# Nanobody design against nucleoid-associated protein KDL44_09820

Target, bacterial protein KDL44_09820: MNMKKMLKEAQRLQQKMQEDMDRASEQLEGERIEGSSGGGLVTVVVNGHKQIVSVQIKKEAVDPEDVETLEDLVFAAAQSALSAAEARNNEVMEAVQSASMPTGIGGMLGM

Starting nanobody, numbered sequentially: QVQLVESGGGLVQAGGSLRLSCAASGFTVSSNIMHWYRQAPGKEREWVAAIISKKGRTHYADSVKGRFTISRDNAKNTVYLQMNSLKPEDTAVYYCNVLRKLGRYGAEYYWGQGTQVTVSS

Modelled complex:
Amino acid sequence: MNMKKMLKEAQRLQQKMQEDMDRASEQLEGERIEGSSGGGLVTVVVNGHKQIVSVQIKKEAVDPEDVETLEDLVFAAAQSALSAAEARNNEVMEAVQSASMPTGIGGMLGM
Amino acid sequence: QVQLVESGGGLVQAGGSLRLSCAASGFTVSSNIMHWYRQAPGKEREWVAAIISKKGRTHYADSVKGRFTISRDNAKNTVYLQMNSLKPEDTAVYYCNVLRKLGRYGAEYYWGQGTQVTVSS
């Protein structure tokens, strides 16, 4: 295979990878991933890009004389949601890279 | 180092009672959010109860309200789950859990190893 043909193939694969990444990005934006704390006293929903979609706080979680507890509940729910979204984002993006990478490169990296 | 050790599980007849204990070390139970969770075979872990503030406010899952009581003994640094009117569907491994504040930047959950509760018909 000459150098000019190899460059043209690499450009076609790069374009396909970009299209697959754009489609995956749209999918992740539409996903809803929930994290909660205190048995559901606080619930945070994020999308697959780790953007916050909603926060719900039950009134039973609220005590004006103990704001620190509410802060901890919100932090824990958000941390749970963001961790799950990161795992989901990694899963989706790895699938795109594995499907779109040149066969020789993927096989040589031991993937 | 944070440690949670559950005890008090066992075999009990339906309608009976058990009291679970969670002995804590490495932190103060009265200054942290303490939970009980349970997991039946083949099911996801489910929240049961919490004692969530310095004032000791308590919260319960609907499935255990009126039957279970979470409490704590600050002098012994121990959290309890009094389980009354037990049903076969209460059969599970019960876990103690703390939501521990890590300085000013966060909080993390820590888990005990669990104690088995089996309720026979």

All structures and binding effects here came from computation rather than experiment.

## CDR2 and neighbouring loops

The first candidate was R57L/Y105D. Binder Arg57 had hydrogen-bonded to the target's Glu60 backbone, and Tyr105 had grazed target Phe75. It was predicted to bind worse than the starting design, which remained the reference. No reliable pose emerged, but leucine cannot make arginine's side-chain hydrogen bond, and aspartate may have been repelled by this acidic surface.

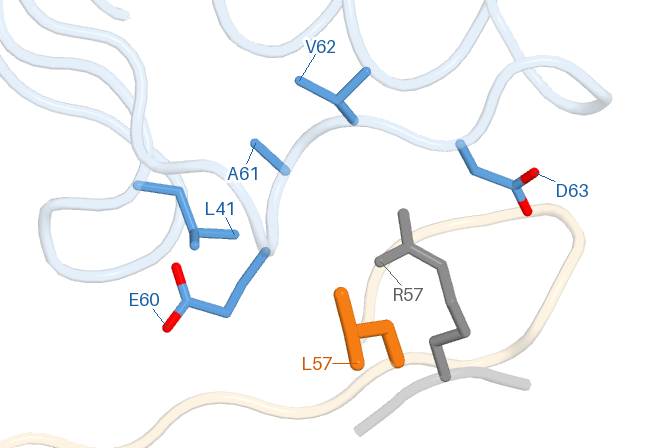
R57L near target Glu60 and Asp63, with the old side chain gray, the new one orange and target residues blue. In every panel, a dashed line is a polar contact in that particular model; the discussion ignores those that don't recur across predictions.

R57K/Y105P replaced the same two residues. It ranked about level with the reference and was not kept. Binder Lys57 only brushed target Glu60 and Val62, and Pro105 made no lasting contact, while Arg104 gained a salt bridge to target Glu71, perhaps compensating.

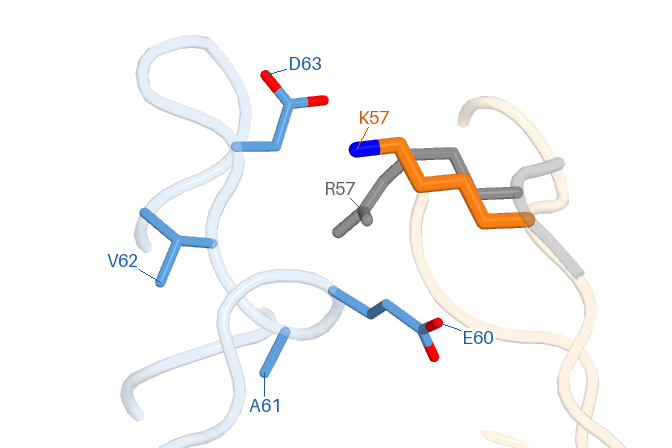
R57K beside target Glu60, Val62 and Asp63.

H35S/H59M removed binder His35, which lay against target Gly38, and His59, which contacted target Leu41 and Glu60 and hydrogen-bonded to the latter's backbone. The pair was predicted to be harmless, and the reference stayed. Ser35 lost contact, Met59 settled against target Gly38 and Leu73, and binder Lys55 lost its salt bridge to target Asp63. New packing may have offset the losses.

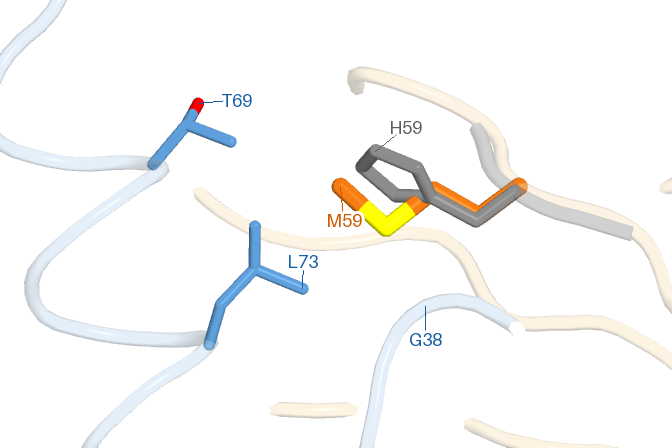
H59M near target Gly38, Thr69 and Leu73, with the old binder laid onto the new pose.

In K55E/Y105I/G106D/Y109M, binder Lys55 had paired with target Asp63, Tyr105 and Gly106 had skimmed target Phe75, and Tyr109 had rested on target Ala76. This candidate scored below the reference and gave no dependable pose. Placing glutamate opposite an aspartate was a plausible cause, though not an isolated one.

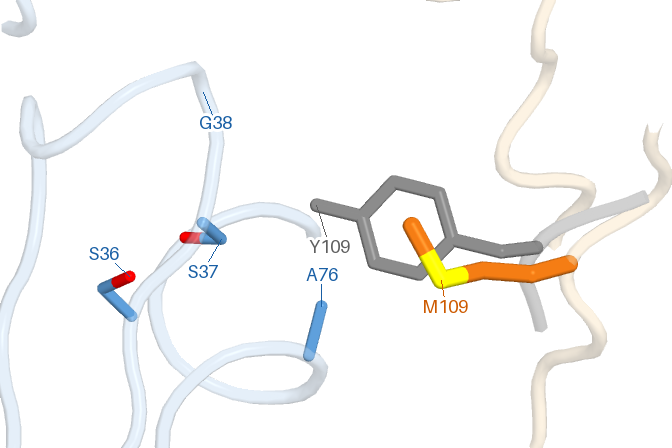
Y109M near target Ser36, Ser37 and Ala76, with the variant laid onto the earlier pose.

## The target helix from Thr69 to Gln79

L99F/K101R changed two CDR3 residues: Leu99, against target Leu73 and Ala76, and Lys101, which bridged to target Glu68 and touched Asp72. Predicted affinity increased, making this the reference. Phe99 covered target Asp72, Phe75 and Ala76, while Arg101 formed a salt bridge with Asp72 and leaned on Phe75. The aromatic ring and flat guanidinium probably suited this mixed acidic and aromatic patch, even though binder His35 left target Gly38.

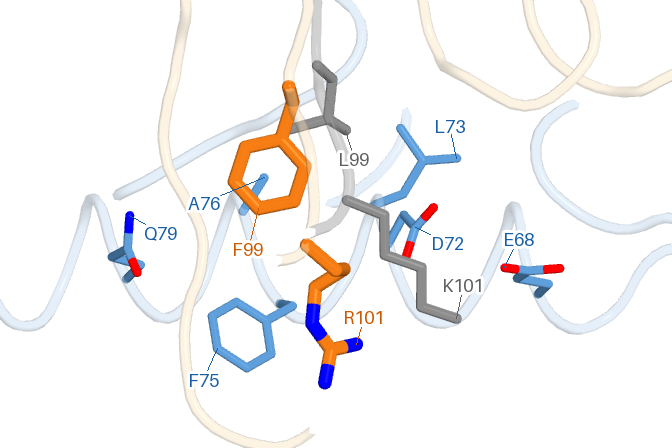
L99F and K101R against target Asp72, Phe75 and Ala76.

Next came S53G/K55R/A107G. Binder Ser53 had touched target Thr69, Lys55 now bridged to target Asp63 and Glu65, and Ala107 sat on target Phe75. The candidate ranked higher and became the reference. Gly53 lay lightly against target Asp66 and Thr69, Arg55 kept the Asp63 bridge, and Gly107 made a backbone hydrogen bond to target Gln79. Glycine may have let the loops adjust, but the mutations could not be credited separately.

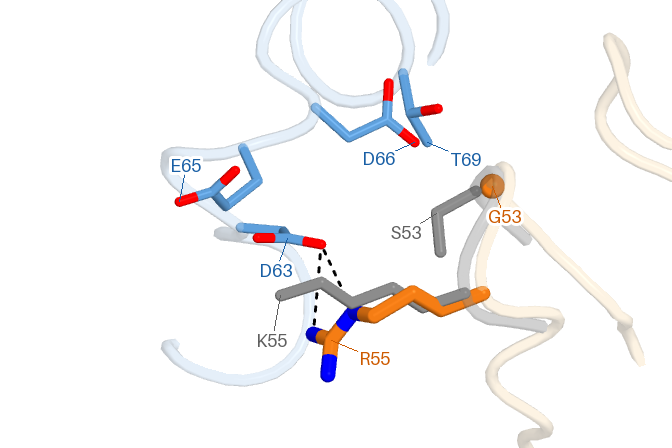
K55R and S53G near target Asp63, Glu65, Asp66 and Thr69.

R101S/G106A altered binder Arg101, which held target Asp72 and Phe75, and Gly106, at the edge of target Phe75 and Gln79. The pair was predicted to be harmful and was dropped. Ser101 scarcely reached Asp72, and Ala106 only grazed Phe75. Losing arginine's charge and reach was the likely cost.

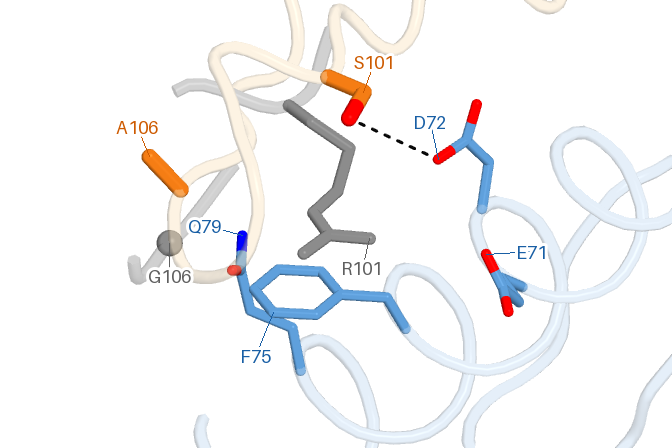
R101S and G106A beside target Asp72, Phe75 and Gln79.

I33L/K54R/F99R/G106K spanned all three CDRs. Binder Ile33 had contacted target Asp72 and Leu73, Lys54 had a backbone hydrogen bond to target Asp66, Phe99 covered target Phe75 and Ala76, and Gly106 lay at the margin. It ranked lower and was discarded. Leu33 kept the same partners, Lys106 stayed marginal, and Arg54 added bonds to target Glu65 and Asp66. Arg99 bonded to target Asp72 and Gln79, and Arg101 to the target's Glu68 backbone, but neither still packed against Phe75. The extra polar bonds apparently did not repay that loss.

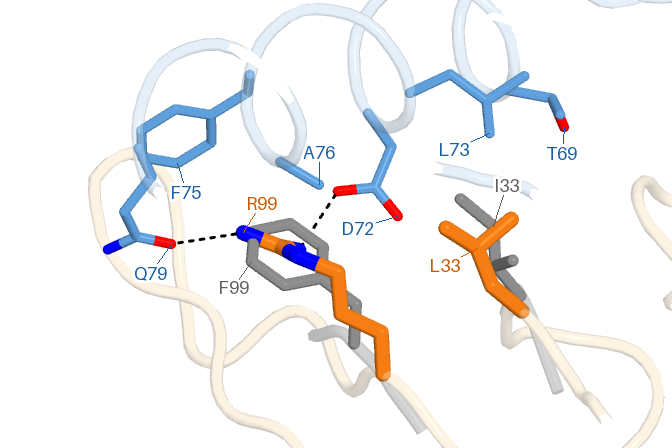
F99R and I33L near target Asp72, Leu73, Phe75 and Gln79.

R57I/F99L/G107S replaced the binder residues that hydrogen-bonded to target Glu60, covered target Phe75 and Ala76, and bonded to target Gln79, respectively. Predicted affinity decreased sharply, so the reference stood. Ile57 hardly touched Glu60, Leu99 retained only Ala76, and Ser107 met Phe75 without the Gln79 bond. These losses probably added up, despite small packing gains elsewhere in CDR2.

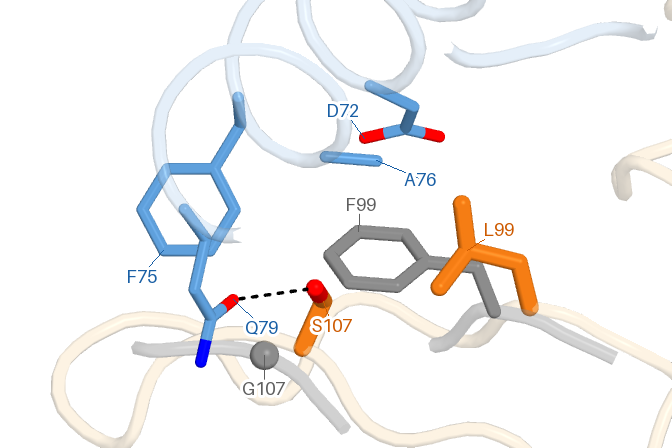
F99L and G107S beside target Phe75, Ala76 and Gln79.

## Target Leu73 and the acidic loop

I33L/I52L exchanged binder Ile33, on target Asp72 and Leu73, and Ile52, on target Thr69, for their isomer. It was predicted to bind better and took over as the reference. Leu33 kept its partners, Leu52 shifted onto Leu73, and binder Arg55 packed against target Asp63 and Asp66. Branching farther from the backbone may have improved the hydrophobic fit.

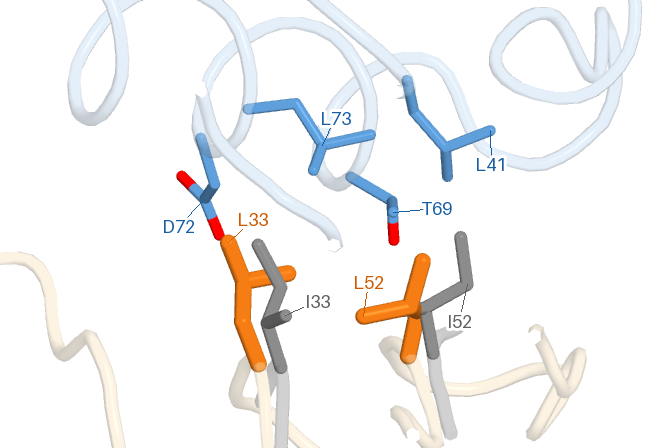
I33L and I52L around target Thr69, Asp72 and Leu73.

In R55K/H59N/R101H/G106W, binder Arg55 had lain along target Asp63, Glu65 and Asp66, His59 on target Leu41, Arg101 on target Asp72 and Phe75, and Gly106 near Phe75. The candidate scored below the reference and was set aside. Lys55 bridged to Asp63 and Glu65, Asn59 added a hydrogen bond to the target's Gly38 backbone, and Trp106 reached target Gln79. His101 kept Phe75 but traded the Asp72 salt bridge for a hydrogen bond, a possible reason for the decline.

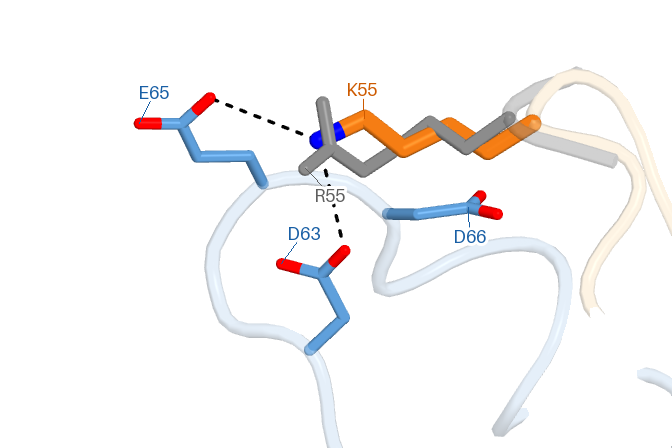
R55K among target Asp63, Glu65 and Asp66.

K54R/R57N/G103D/G106T followed. Binder Lys54 had rested on target Asp66, Arg57 had bonded to target Glu60 and Asp63, Gly103 had no steady partner, and Gly106 skimmed target Phe75. The set was predicted to be helpful and became the reference. Arg54 bridged to Asp66 and hydrogen-bonded to the target's Glu65 backbone, while Asn57 hydrogen-bonded to Asp63. Asp103 and Thr106 added no contacts, so the gain more likely came from CDR2, although K54R had also appeared in a losing set.

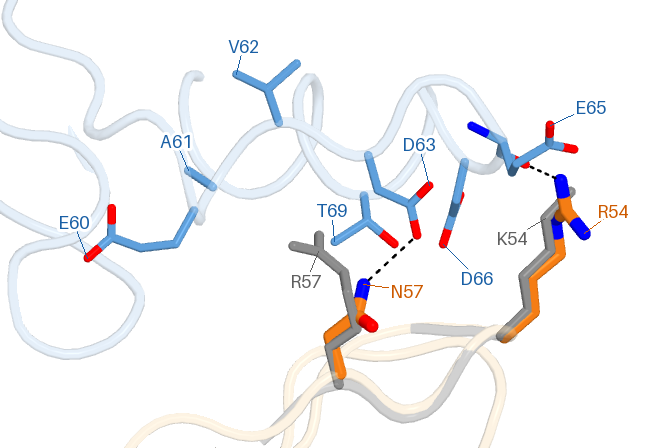
K54R and R57N beside target Asp63, Glu65 and Asp66.

R54I/Y109T removed binder Arg54, bonded to target Glu65 and Asp66, and Tyr109, by then only brushing target Ser36, Ser37 and Ala76. Predicted affinity was essentially unchanged, and the reference stayed. Ile54 grazed target Asp66 and Thr69, Thr109 lost contact, and binder Phe99 regained target Asp72. Arg54's bonds thus seemed dispensable, perhaps because exposed charges pair nearly as well with water.

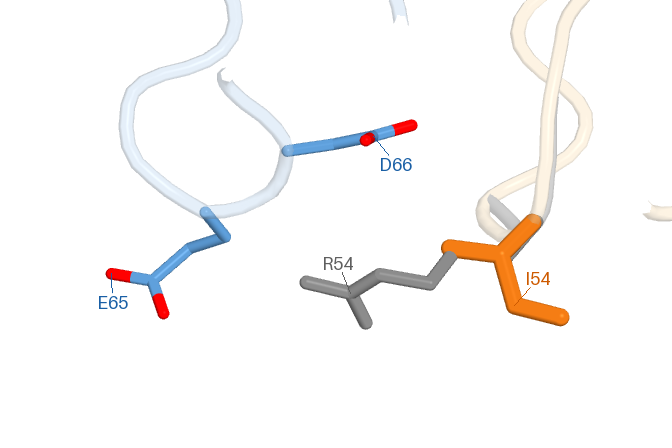
R54I next to target Glu65 and Asp66.

## The helix face around target Asp72

L52F/R101G changed binder Leu52, against target Leu73, and Arg101, against target Asp72 and Phe75. It ranked far lower and was discarded. With no trustworthy pose, the cause was uncertain: glycine removed the side chain behind the salt bridge, and phenylalanine may have been too bulky.

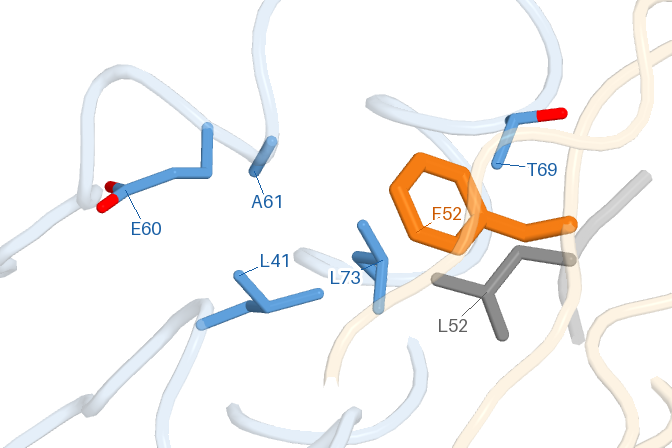
L52F near target Leu41, Thr69 and Leu73.

L33A/G53T/R55K/R101P altered binder Leu33 on target Asp72 and Leu73, Gly53 near target Asp66 and Thr69, Arg55 on the target's acidic loop, and Arg101 on Asp72 and Phe75. It was predicted to bind much worse and was dropped. No convincing pose formed, but alanine offers less packing surface, and proline can both distort a loop and cost the salt bridge.

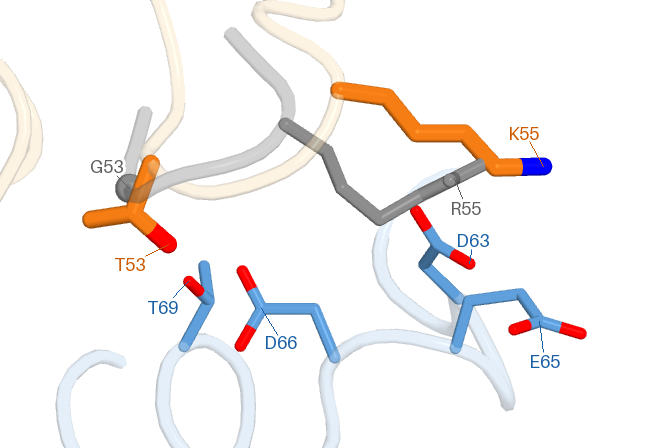
R55K and G53T near target Asp63, Asp66 and Thr69, with the variant laid onto the earlier pose.

F99W/R104L replaced binder Phe99, on target Phe75 and Ala76, and Arg104, which grazed Phe75. It scored about even with the reference and was not adopted. Trp99 kept both partners, added target Asp72 and hydrogen-bonded to target Gln79, while Leu104 stayed peripheral. Binder Arg101 lost its packing against Asp72, possibly cancelling the gain.

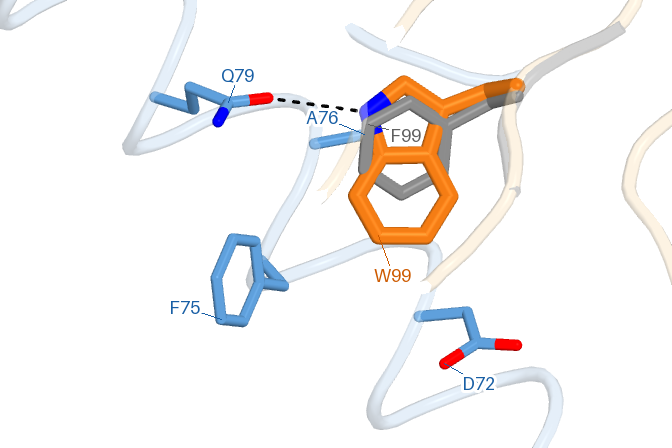
F99W against target Asp72, Phe75, Ala76 and Gln79.

## The complete interface

The best design was the reference established by K54R/R57N/G103D/G106T, which also carried L99F/K101R, S53G/K55R/A107G and I33L/I52L. It ranked far higher than the start, with a confidently predicted interface.

Final nanobody: QVQLVESGGGLVQAGGSLRLSCAASGFTVSSNLMHWYRQAPGKEREWVAAILGRRGNTHYADSVKGRFTISRDNAKNTVYLQMNSLKPEDTAVYYCNVFRRLDRYTGEYYWGQGTQVTVSS

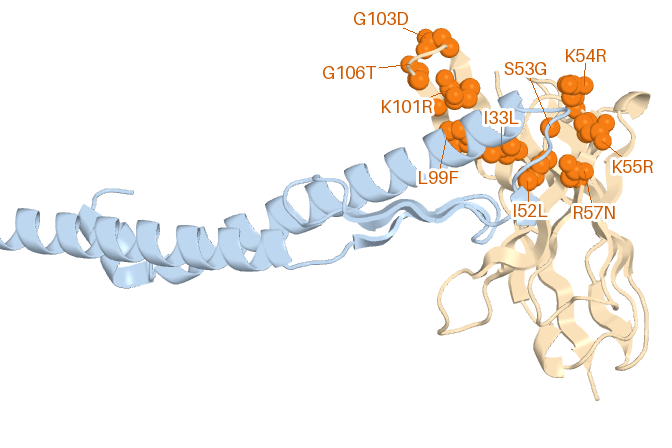
The final complex, with the target pale blue, the binder pale orange and side chains differing from the start as orange spheres.

## What the target wants

On the target helix, the predictions favored an aromatic residue at binder position 99 over Phe75 and Ala76, and arginine at 101 to pair with Asp72. Leucines at binder 33 and 52 covered target Leu73, and binder Gly107 offered its backbone to target Gln79. At the acidic loop, they favored arginine at binder 55 and a polar residue at 57, both facing target Asp63. Binder Trp47, never mutated, rested on target Gly38 and Gly39, while binder positions 54, 59, 104 and 109 appeared more tolerant.

The predictions argued against replacing binder Arg101, since every candidate that did so ranked lower. They also disfavored sets with a non-aromatic residue replacing Phe99, a hydrophobic one at 57, glutamate at 55 or phenylalanine at 52. Because mutations always came in groups, each preference remained an inference.